Interviewer: The target is a DUF493 domain-containing protein from Marispirochaeta, possibly just one domain of it: MQDPADPDYPEGMNDSPQILYPARIMMKVIMSAKETEEENRRRIHDTVAPLGYQPSGFSSRLSRKGRWMSISFFAEVESNSALQKLYQTLAELPGAQVVL

The starting design is a 94-residue minibinder: EEEEEEEEEEAKKVIKSISKYLKAVRNNPDKAKPKGVIDEFIRYTSQAVPARNRSLRRRLKRLFRRYARKGSDNDMLFDLLTLIIQTLLDEVAQ

Predicted starting complex, target first:
């Protein structure tokens, strides 16, 4: 039995991508709710704009206790490599805990 | 306080697992097996959430069952699993 965090689930999926790039991908960032939604959206925009992204379709959802918000937006991503860099870049945002 | 740190570490492991899965499904949705994978996440979440935290366990089960009832639309899967991640994050002190 392998570790549930590990390979039988999705391991092979990265080896044979079926998504057609360029793709319009809905990104999700779970961020601290210490800042407002508007401020967190601005931070996302400012972080990804130098990479050439113009994020659109922002929406958010506050967690039950109000400590976290998930912010969703669409990005036009050219490749899997670009997507991985976008994940890494968003993960560096202050207060960001999860990037999807 | 020792139990709270253990709880936090287990929740972080579940969050990482869910995040890895969602990224893999985005790249290859046809290879995702939504029912079987959901059953695995229910089992994994039960291992990661202490039995004494019955409120959190009940909330997570309700969220997973809502997904199972509605099918496996990718957007709904991402929304549901993001909500589960937020629920886990609320329970760990940060």
């Amino acid at each position: 039995m392998q570790d549930p965090a590990d390979p039988d689930y999705p391991e092979g999926m990265n080896d044979s991508p079926q998504i057609l790039y360029p793709a319009r991908i809905m990104m999700k960032v779970i961020m601290s709710a210490k800042e407002t939604e508007e401020e967190n959206r601005r931070r996302i925009h400012d972080t990804v704009a130098p990479l050439g992204y113009q994020p659109s379709g922002f929406s958010s959802r506050l967690s039950r206790k109000g400590r976290w918000m998930s912010i969703s937006f669409f990005a036009e991503v050219e490749s899997n490599s670009a997507l991985q860099k976008l994940y890494q870049t968003l993960a560096e945002l202050p207060g960001a805990q999860v990037v999807l | 306080e020792e139990e709270e740190e253990e709880e936090e570490e287990e929740a972080k492991k579940v969050i990482k697992s869910i995040s890895k899965y969602l990224k893999a499904v985005r790249n290859n949705p046809d290879k995702a097996k939504p029912k079987g994978v959901i059953d695995e996440f229910i089992r994994y979440t039960s291992q990661a959430v202490p039995a004494r935290n019955r409120s959190l366990r009940r909330r997570l089960k309700r969220l997973f069952r809502r997904y199972a009832r509605k099918g496996s639309d990718n957007d709904m899967l991402f929304d549901l699993l993001t909500l589960i991640i937020q629920t886990l994050l609320d329970e760990v002190a940060q």

Where do they meet?

Designer: The binder's first and fourth helices lie against the target's strands, reaching a neighbouring helix and the loop from Ser63 to Arg67. That surface mixes hydrophobic residues, such as Ile30, Trp68 and Leu100, with positive ones, such as Lys28, Arg61 and Lys65. Every structure and binding outcome here comes from computation, not measurement.

Interviewer: The starting design is our incumbent, and all swaps are in the binder. True or false: glutamate in place of Asn27 boosts predicted affinity.

Designer: False; it stays about level. This first-helix position trades a hydrogen bond to the target's Asn80 for one to its Gln84, apparently an even exchange. Asn27 stays.

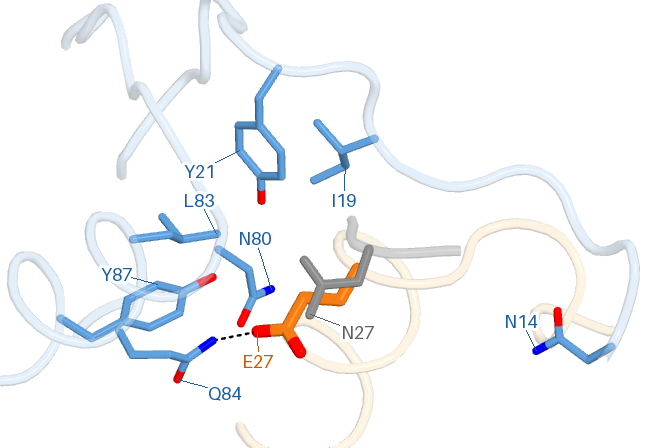
Glutamate in place of Asn27 near the target's Asn80 and Gln84, with the old side chain gray, the new one orange and target residues blue. These views use one predicted model apiece and draw its polar contacts as dashes; the discussion ignores those that don't recur across predictions.

Interviewer: Take isoleucine in place of Phe41, glutamine in place of Asp79, phenylalanine in place of Leu89 and aspartate in place of Glu91. Is this variant predicted to bind better?

Designer: No, far worse, with no reliable placement on the target. In the incumbent, Asp79 and Glu91 form salt bridges with the target's Lys28 and Lys65, Leu89 rests on its Trp68, and Phe41 has no lasting contact. Removing one charge, shortening another and enlarging the leucine could each hurt, but their effects can't be separated.

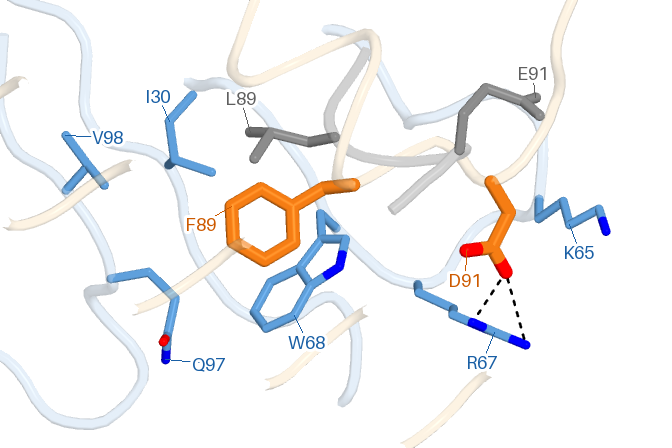
Phenylalanine in place of Leu89 and aspartate in place of Glu91, near the target's Trp68 and Lys65.

Interviewer: Now valine in place of Ser17, tyrosine in place of Lys20, threonine in place of Phe41 and asparagine in place of Asp75. Is the prediction stronger, weaker or unchanged?

Designer: Weaker. Ser17 only grazes the target's Ala5, and none of the other three has a stable contact to lose. The new tyrosine meets the target's Tyr9, and the binder's Phe78 gains contact with its Lys28, so the contacts don't explain the drop.

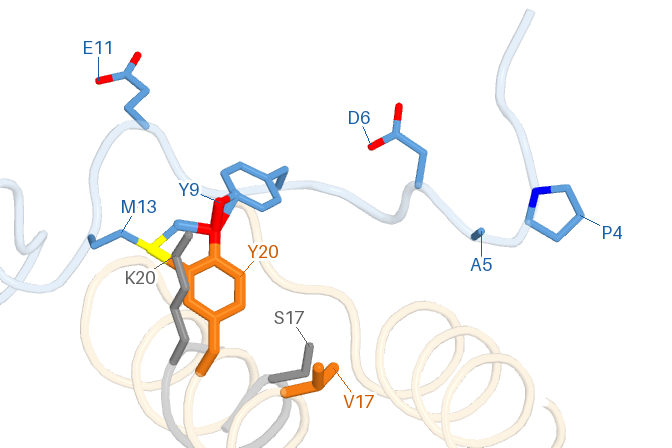
Tyrosine in place of Lys20 and valine in place of Ser17, near the target's Ala5 and Tyr9.

Interviewer: True or false: proline in place of Asp75 raises the computed affinity.

Designer: False; it falls. Neither residue holds the target, but the binder shifts. Its Arg59 leaves the target's Arg64, and its Asp90 loses a backbone hydrogen bond to the target's Arg67. Proline restricts the backbone and may disturb the fourth helix, though losing aspartate could also matter, since the variant with asparagine here declines too.

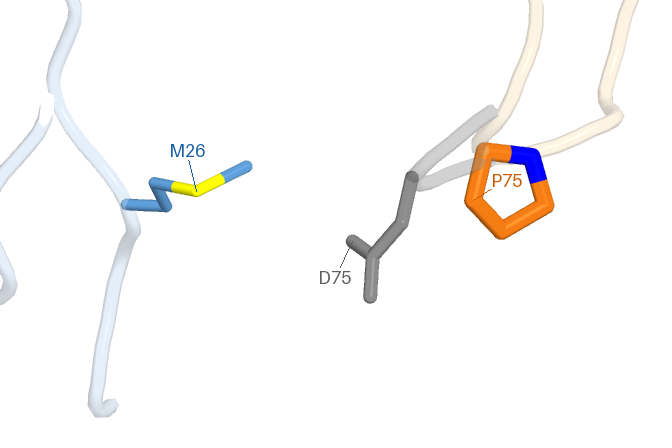
Proline in place of Asp75, with the target's Met26.

Interviewer: Is the variant with glutamate in place of Gln86 expected to be the better binder?

Designer: Yes, and it becomes the incumbent. Gln86, on the fourth helix, lies against the target's Ile30 and hydrogen-bonds to the backbone of its Arg61. Glutamate is similar in size but negative, and forms a salt bridge with that arginine. As the binder shifts, its Asp79 also pairs with Arg61, and its Phe78 meets the target's Leu100. Matching the arginine's charge probably drives the gain.

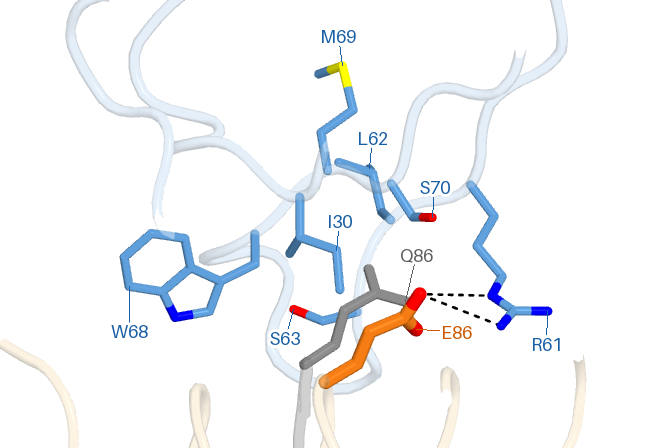
Glutamate in place of Gln86, near the target's Ile30, Arg61 and Ser70.

Interviewer: Sort serine in place of Lys20 by predicted binding: stronger, weaker or no change.

Designer: No change. Lys20 only brushes the target's Tyr9, and serine makes no lasting contact. That touch seems to count for little, and the incumbent stands.

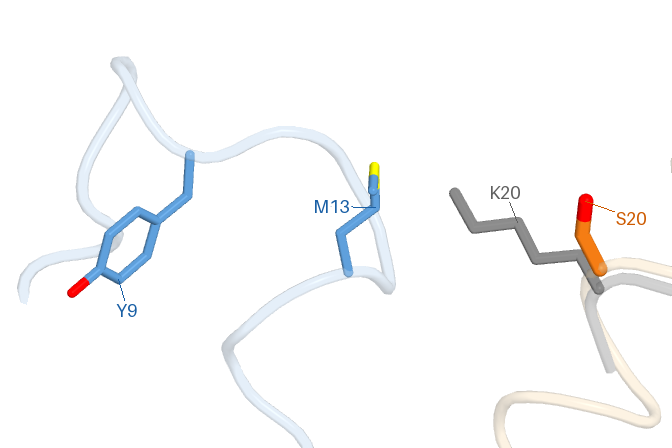
Serine in place of Lys20, near the target's Tyr9 and Met13.

Interviewer: Consider phenylalanine in place of Lys16, arginine in place of Asn28, isoleucine in place of Asp79 and histidine in place of Asp90. True or false: modelled affinity rises.

Designer: False; it drops sharply, and the binder sits differently. Position 16 is out of contact either way, while position 28 loses its hydrogen bond to the target's Gln18. Isoleucine lies against the target's Arg61, Ser63 and Ser70 but cannot form the old salt bridge. Histidine keeps none of Asp90's hydrogen bonds to the target's Ser63 loop. Removing two acids from a positive surface is a plausible cause, though neither is isolated here.

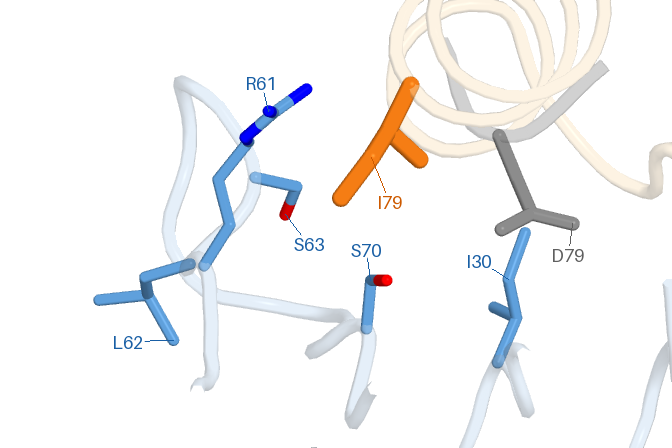
Isoleucine in place of Asp79 near the target's Arg61, Ser63 and Ser70, with the old binder laid onto the new pose.

Interviewer: Does alanine in place of the binder's Leu83 make a better predicted binder?

Designer: No, a comparable one, so leucine stays. It rests on the target's Arg61, which alanine scarcely reaches. Meanwhile the binder's Tyr44 and Leu89 pick up the target's Pro7 and Ile30. Either those compensate, or the leucine contributes little.

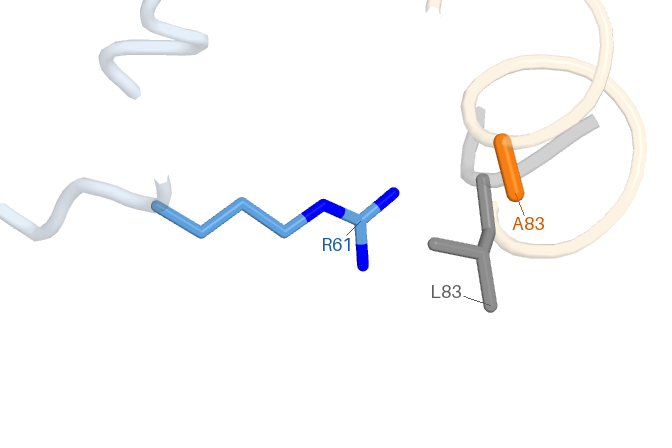
Alanine in place of the binder's Leu83, beside the target's Arg61.

Interviewer: Try histidine in place of Arg26, tyrosine in place of Asn28, glutamine in place of Tyr44 and phenylalanine in place of Leu89. Stronger, weaker or level in the prediction?

Designer: Much weaker, with no dependable docking. The incumbent's Arg26 lies along the target's Ile19 and Ile25 and hydrogen-bonds to its Tyr87 and Met26 backbone. Asn28 bonds to the target's Gln18, Leu89 fits against its Trp68 and Gln97, and Tyr44 has no stable contact. Rings may fit poorly at the three contact positions, but no single swap can be blamed.

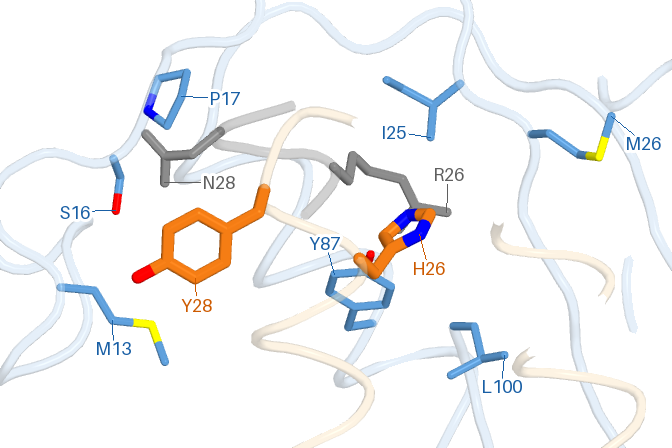
Histidine in place of Arg26 and tyrosine in place of Asn28, near the target's Met13, Ile25, Met26 and Tyr87.

Interviewer: True or false: predicted affinity improves with asparagine in place of Ser17, phenylalanine in place of Arg26, tryptophan in place of Tyr44 and glutamate in place of Asp90.

Designer: False; it falls steeply, again without a trustworthy pose. Tyr44 has no contact to lose, but Ser17 hydrogen-bonds to the target's Gln2 in the incumbent. Phenylalanine cannot supply Arg26's side-chain hydrogen bonds, and glutamate may be too long for Asp90's place against the target loop. The cause remains uncertain.

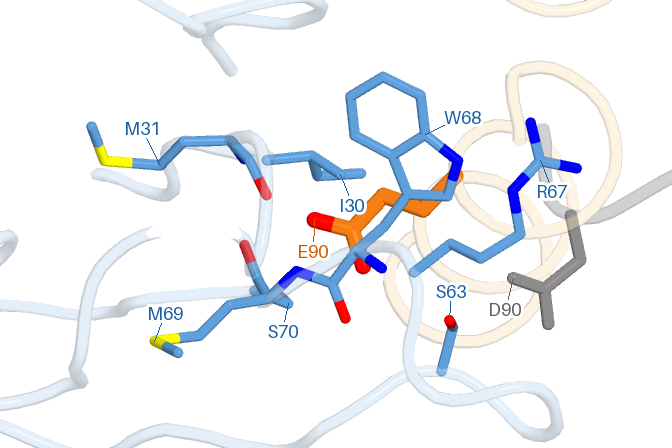
Glutamate in place of Asp90 near the target's Ser63, Arg67 and Trp68, with the variant laid onto the earlier design's pose.

Interviewer: Return to glutamate in place of Asn27, now alongside Glu86. Is that predicted to bind better?

Designer: Yes, and it is the new incumbent. Here Asn27 makes a backbone-to-backbone hydrogen bond with the target's Gln18. The longer glutamate instead bonds to both Asn80 and Gln84 on the target's helix and rests on the target's Leu83. The binder's Leu89 also gains the target's Ile30. The same swap was neutral earlier, so the shift that came with Glu86 may let it reach both partners.

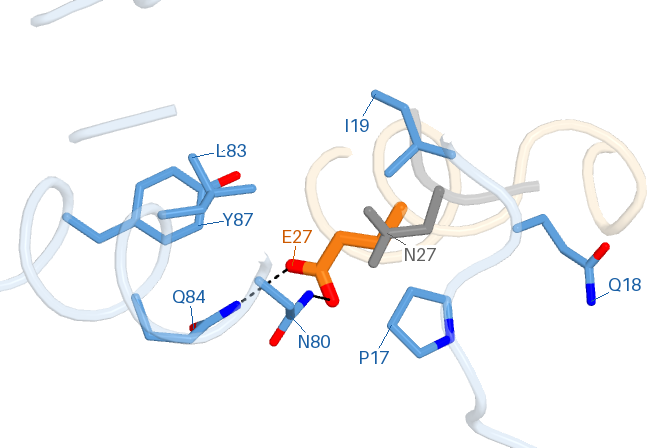
Glutamate in place of Asn27, near the target's Gln18, Asn80, Leu83 and Gln84.

Interviewer: Which bin for valine in place of Leu22: predicted stronger, weaker or unchanged?

Designer: Far weaker. Both side chains reach from the first helix to the target's Leu100. But the binder's Glu27 loses the target's Asn80, and its Leu89 loses Ile30, even as its Asp79 and Ile85 gain the target's Lys28 and Leu100. Leucine's shape may set how both helices sit.

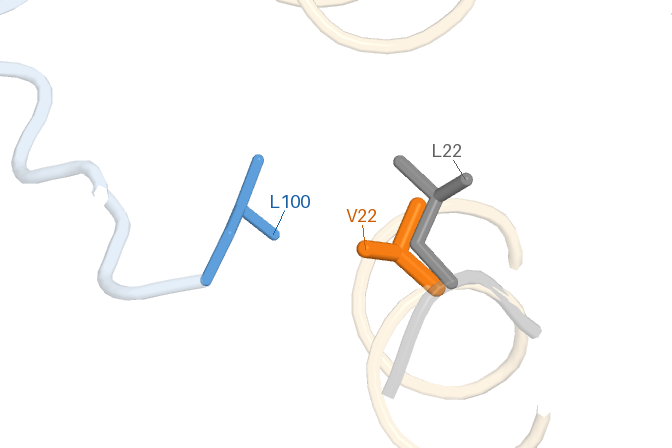
Valine in place of Leu22, beside the target's Leu100.

Interviewer: True or false: lysine in place of Leu22 lifts the expected affinity.

Designer: False; this is another large drop. Lysine still touches the target's Leu100, and the binder's Ile85 joins it. But Glu27 again loses the target's Asn80, and the binder's Phe78 leaves the target's Lys28. With a shorter hydrophobic residue and a longer charged one both faring badly, the position seems to need leucine's particular fit.

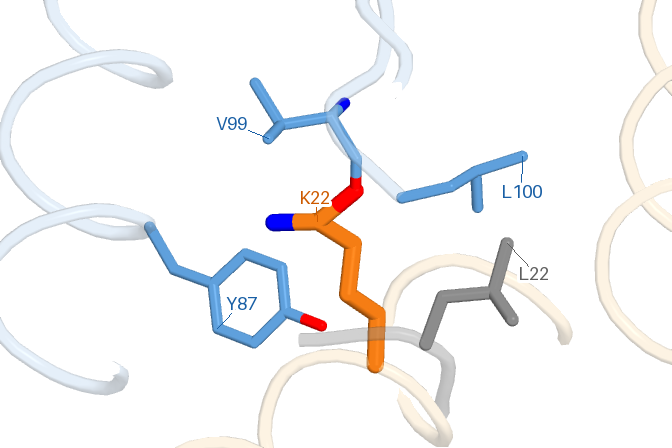
Lysine in place of Leu22 near the target's Tyr87, Val99 and Leu100, with the old binder laid onto the new pose.

Interviewer: Is valine in place of Asp90 predicted to give the better binder?

Designer: No, a far worse one, in a different pose. Asp90 hydrogen-bonds to the target's Ser63 and the backbone of its Arg64 and Lys65, while its own backbone bonds to the target's Arg67. Valine's side chain accepts no hydrogen bonds, and it ends up just grazing the target's Arg61. This lone swap suggests that the aspartate anchors the fourth helix.

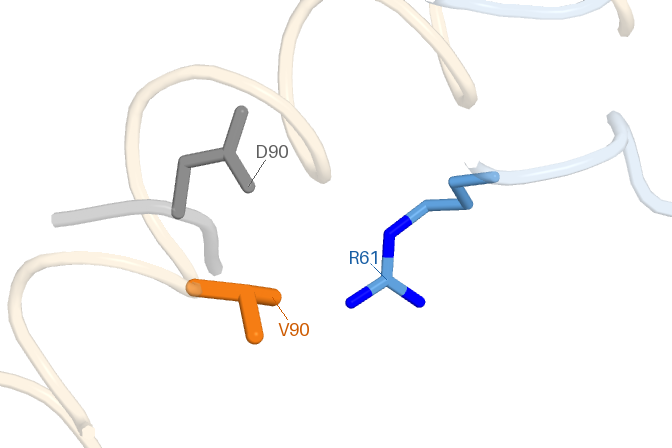
Valine in place of Asp90 near the target's Arg61, with the old binder laid onto the new pose.

Interviewer: Sort the prediction for lysine in place of Arg26, arginine in place of Lys33, lysine in place of Tyr44 and lysine in place of Leu83. Stronger, weaker or the same?

Designer: Stronger, so all four carry forward. Like the arginine, Lys26 contacts the target's Ile25 and Met26 backbone, but it trades a hydrogen bond with Tyr87 for one with the Leu100 backbone. Positions 33 and 44 stay out of steady contact. Lys83 still rests on the target's Arg61 despite their like charges, and the binder's Lys23 loses its bond to the target's Val99 backbone. The contacts are mixed, and no one swap can take the credit.

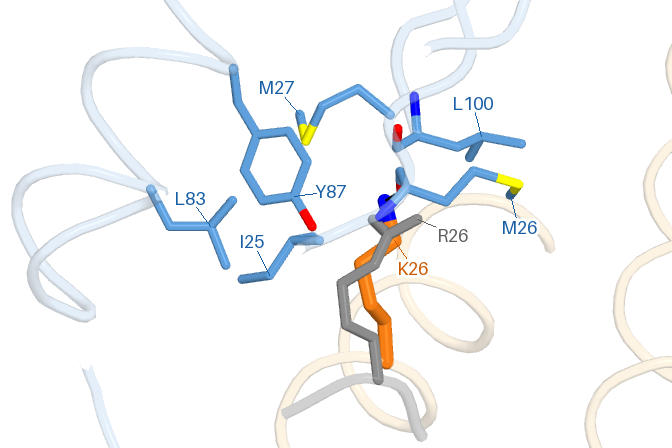
Lysine in place of Arg26, near the target's Ile25, Met26, Tyr87 and Leu100.

Interviewer: True or false: glutamate in place of Arg59 increases computed affinity.

Designer: False; it holds about level, and Arg59 stays. This third-helix arginine lies against the target's Arg64, positive beside positive. Glutamate removes that pairing and keeps the contact, but forms no salt bridge. Charge seems to matter little here.

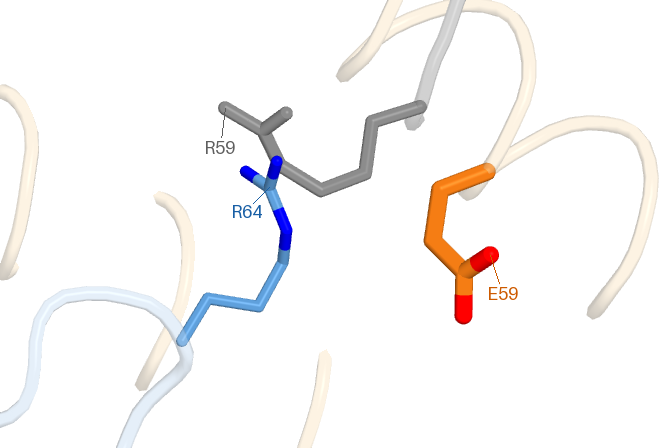
Glutamate in place of Arg59, beside the target's Arg64.

Interviewer: Which design comes out best overall?

Designer: The incumbent with Lys26, Glu27, Arg33, Lys44, Lys83 and Glu86. It is predicted to bind far better than the start, with a confidently modelled interface: EEEEEEEEEEAKKVIKSISKYLKAVKENPDKARPKGVIDEFIRKTSQAVPARNRSLRRRLKRLFRRYARKGSDNDMLFDLLTKIIETLLDEVAQ

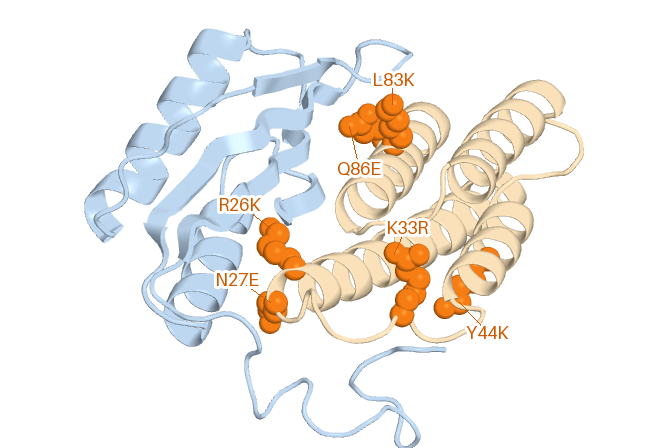
The whole final complex, target pale blue and binder pale orange, with side chains that differ from the start as orange spheres.

Interviewer: So what does this target want from a binder?

Designer: The predictions favor acids along the binder's fourth helix: Asp90 for the target's Ser63 loop, Glu86 and Asp79 for its Arg61, and Glu91 for its Lys65. Beside them, the binder's Phe78, Ile85 and Leu89 cover hydrophobic ground at the target's Leu100, Ile30 and Trp68. On the first helix, they favor leucine at 22 against the target's Leu100, a long positive side chain at 26 to reach the target's backbone, and, with Glu86 present, glutamate at 27 for the target's Asn80 and Gln84. Binder positions 20, 59 and 83 look more tolerant.

They argue against replacing Leu22 or Asp90, and against proline at 75. Rings at 26 or 89 and loss of the acid at 79 are also suspect, though those appear only alongside other swaps.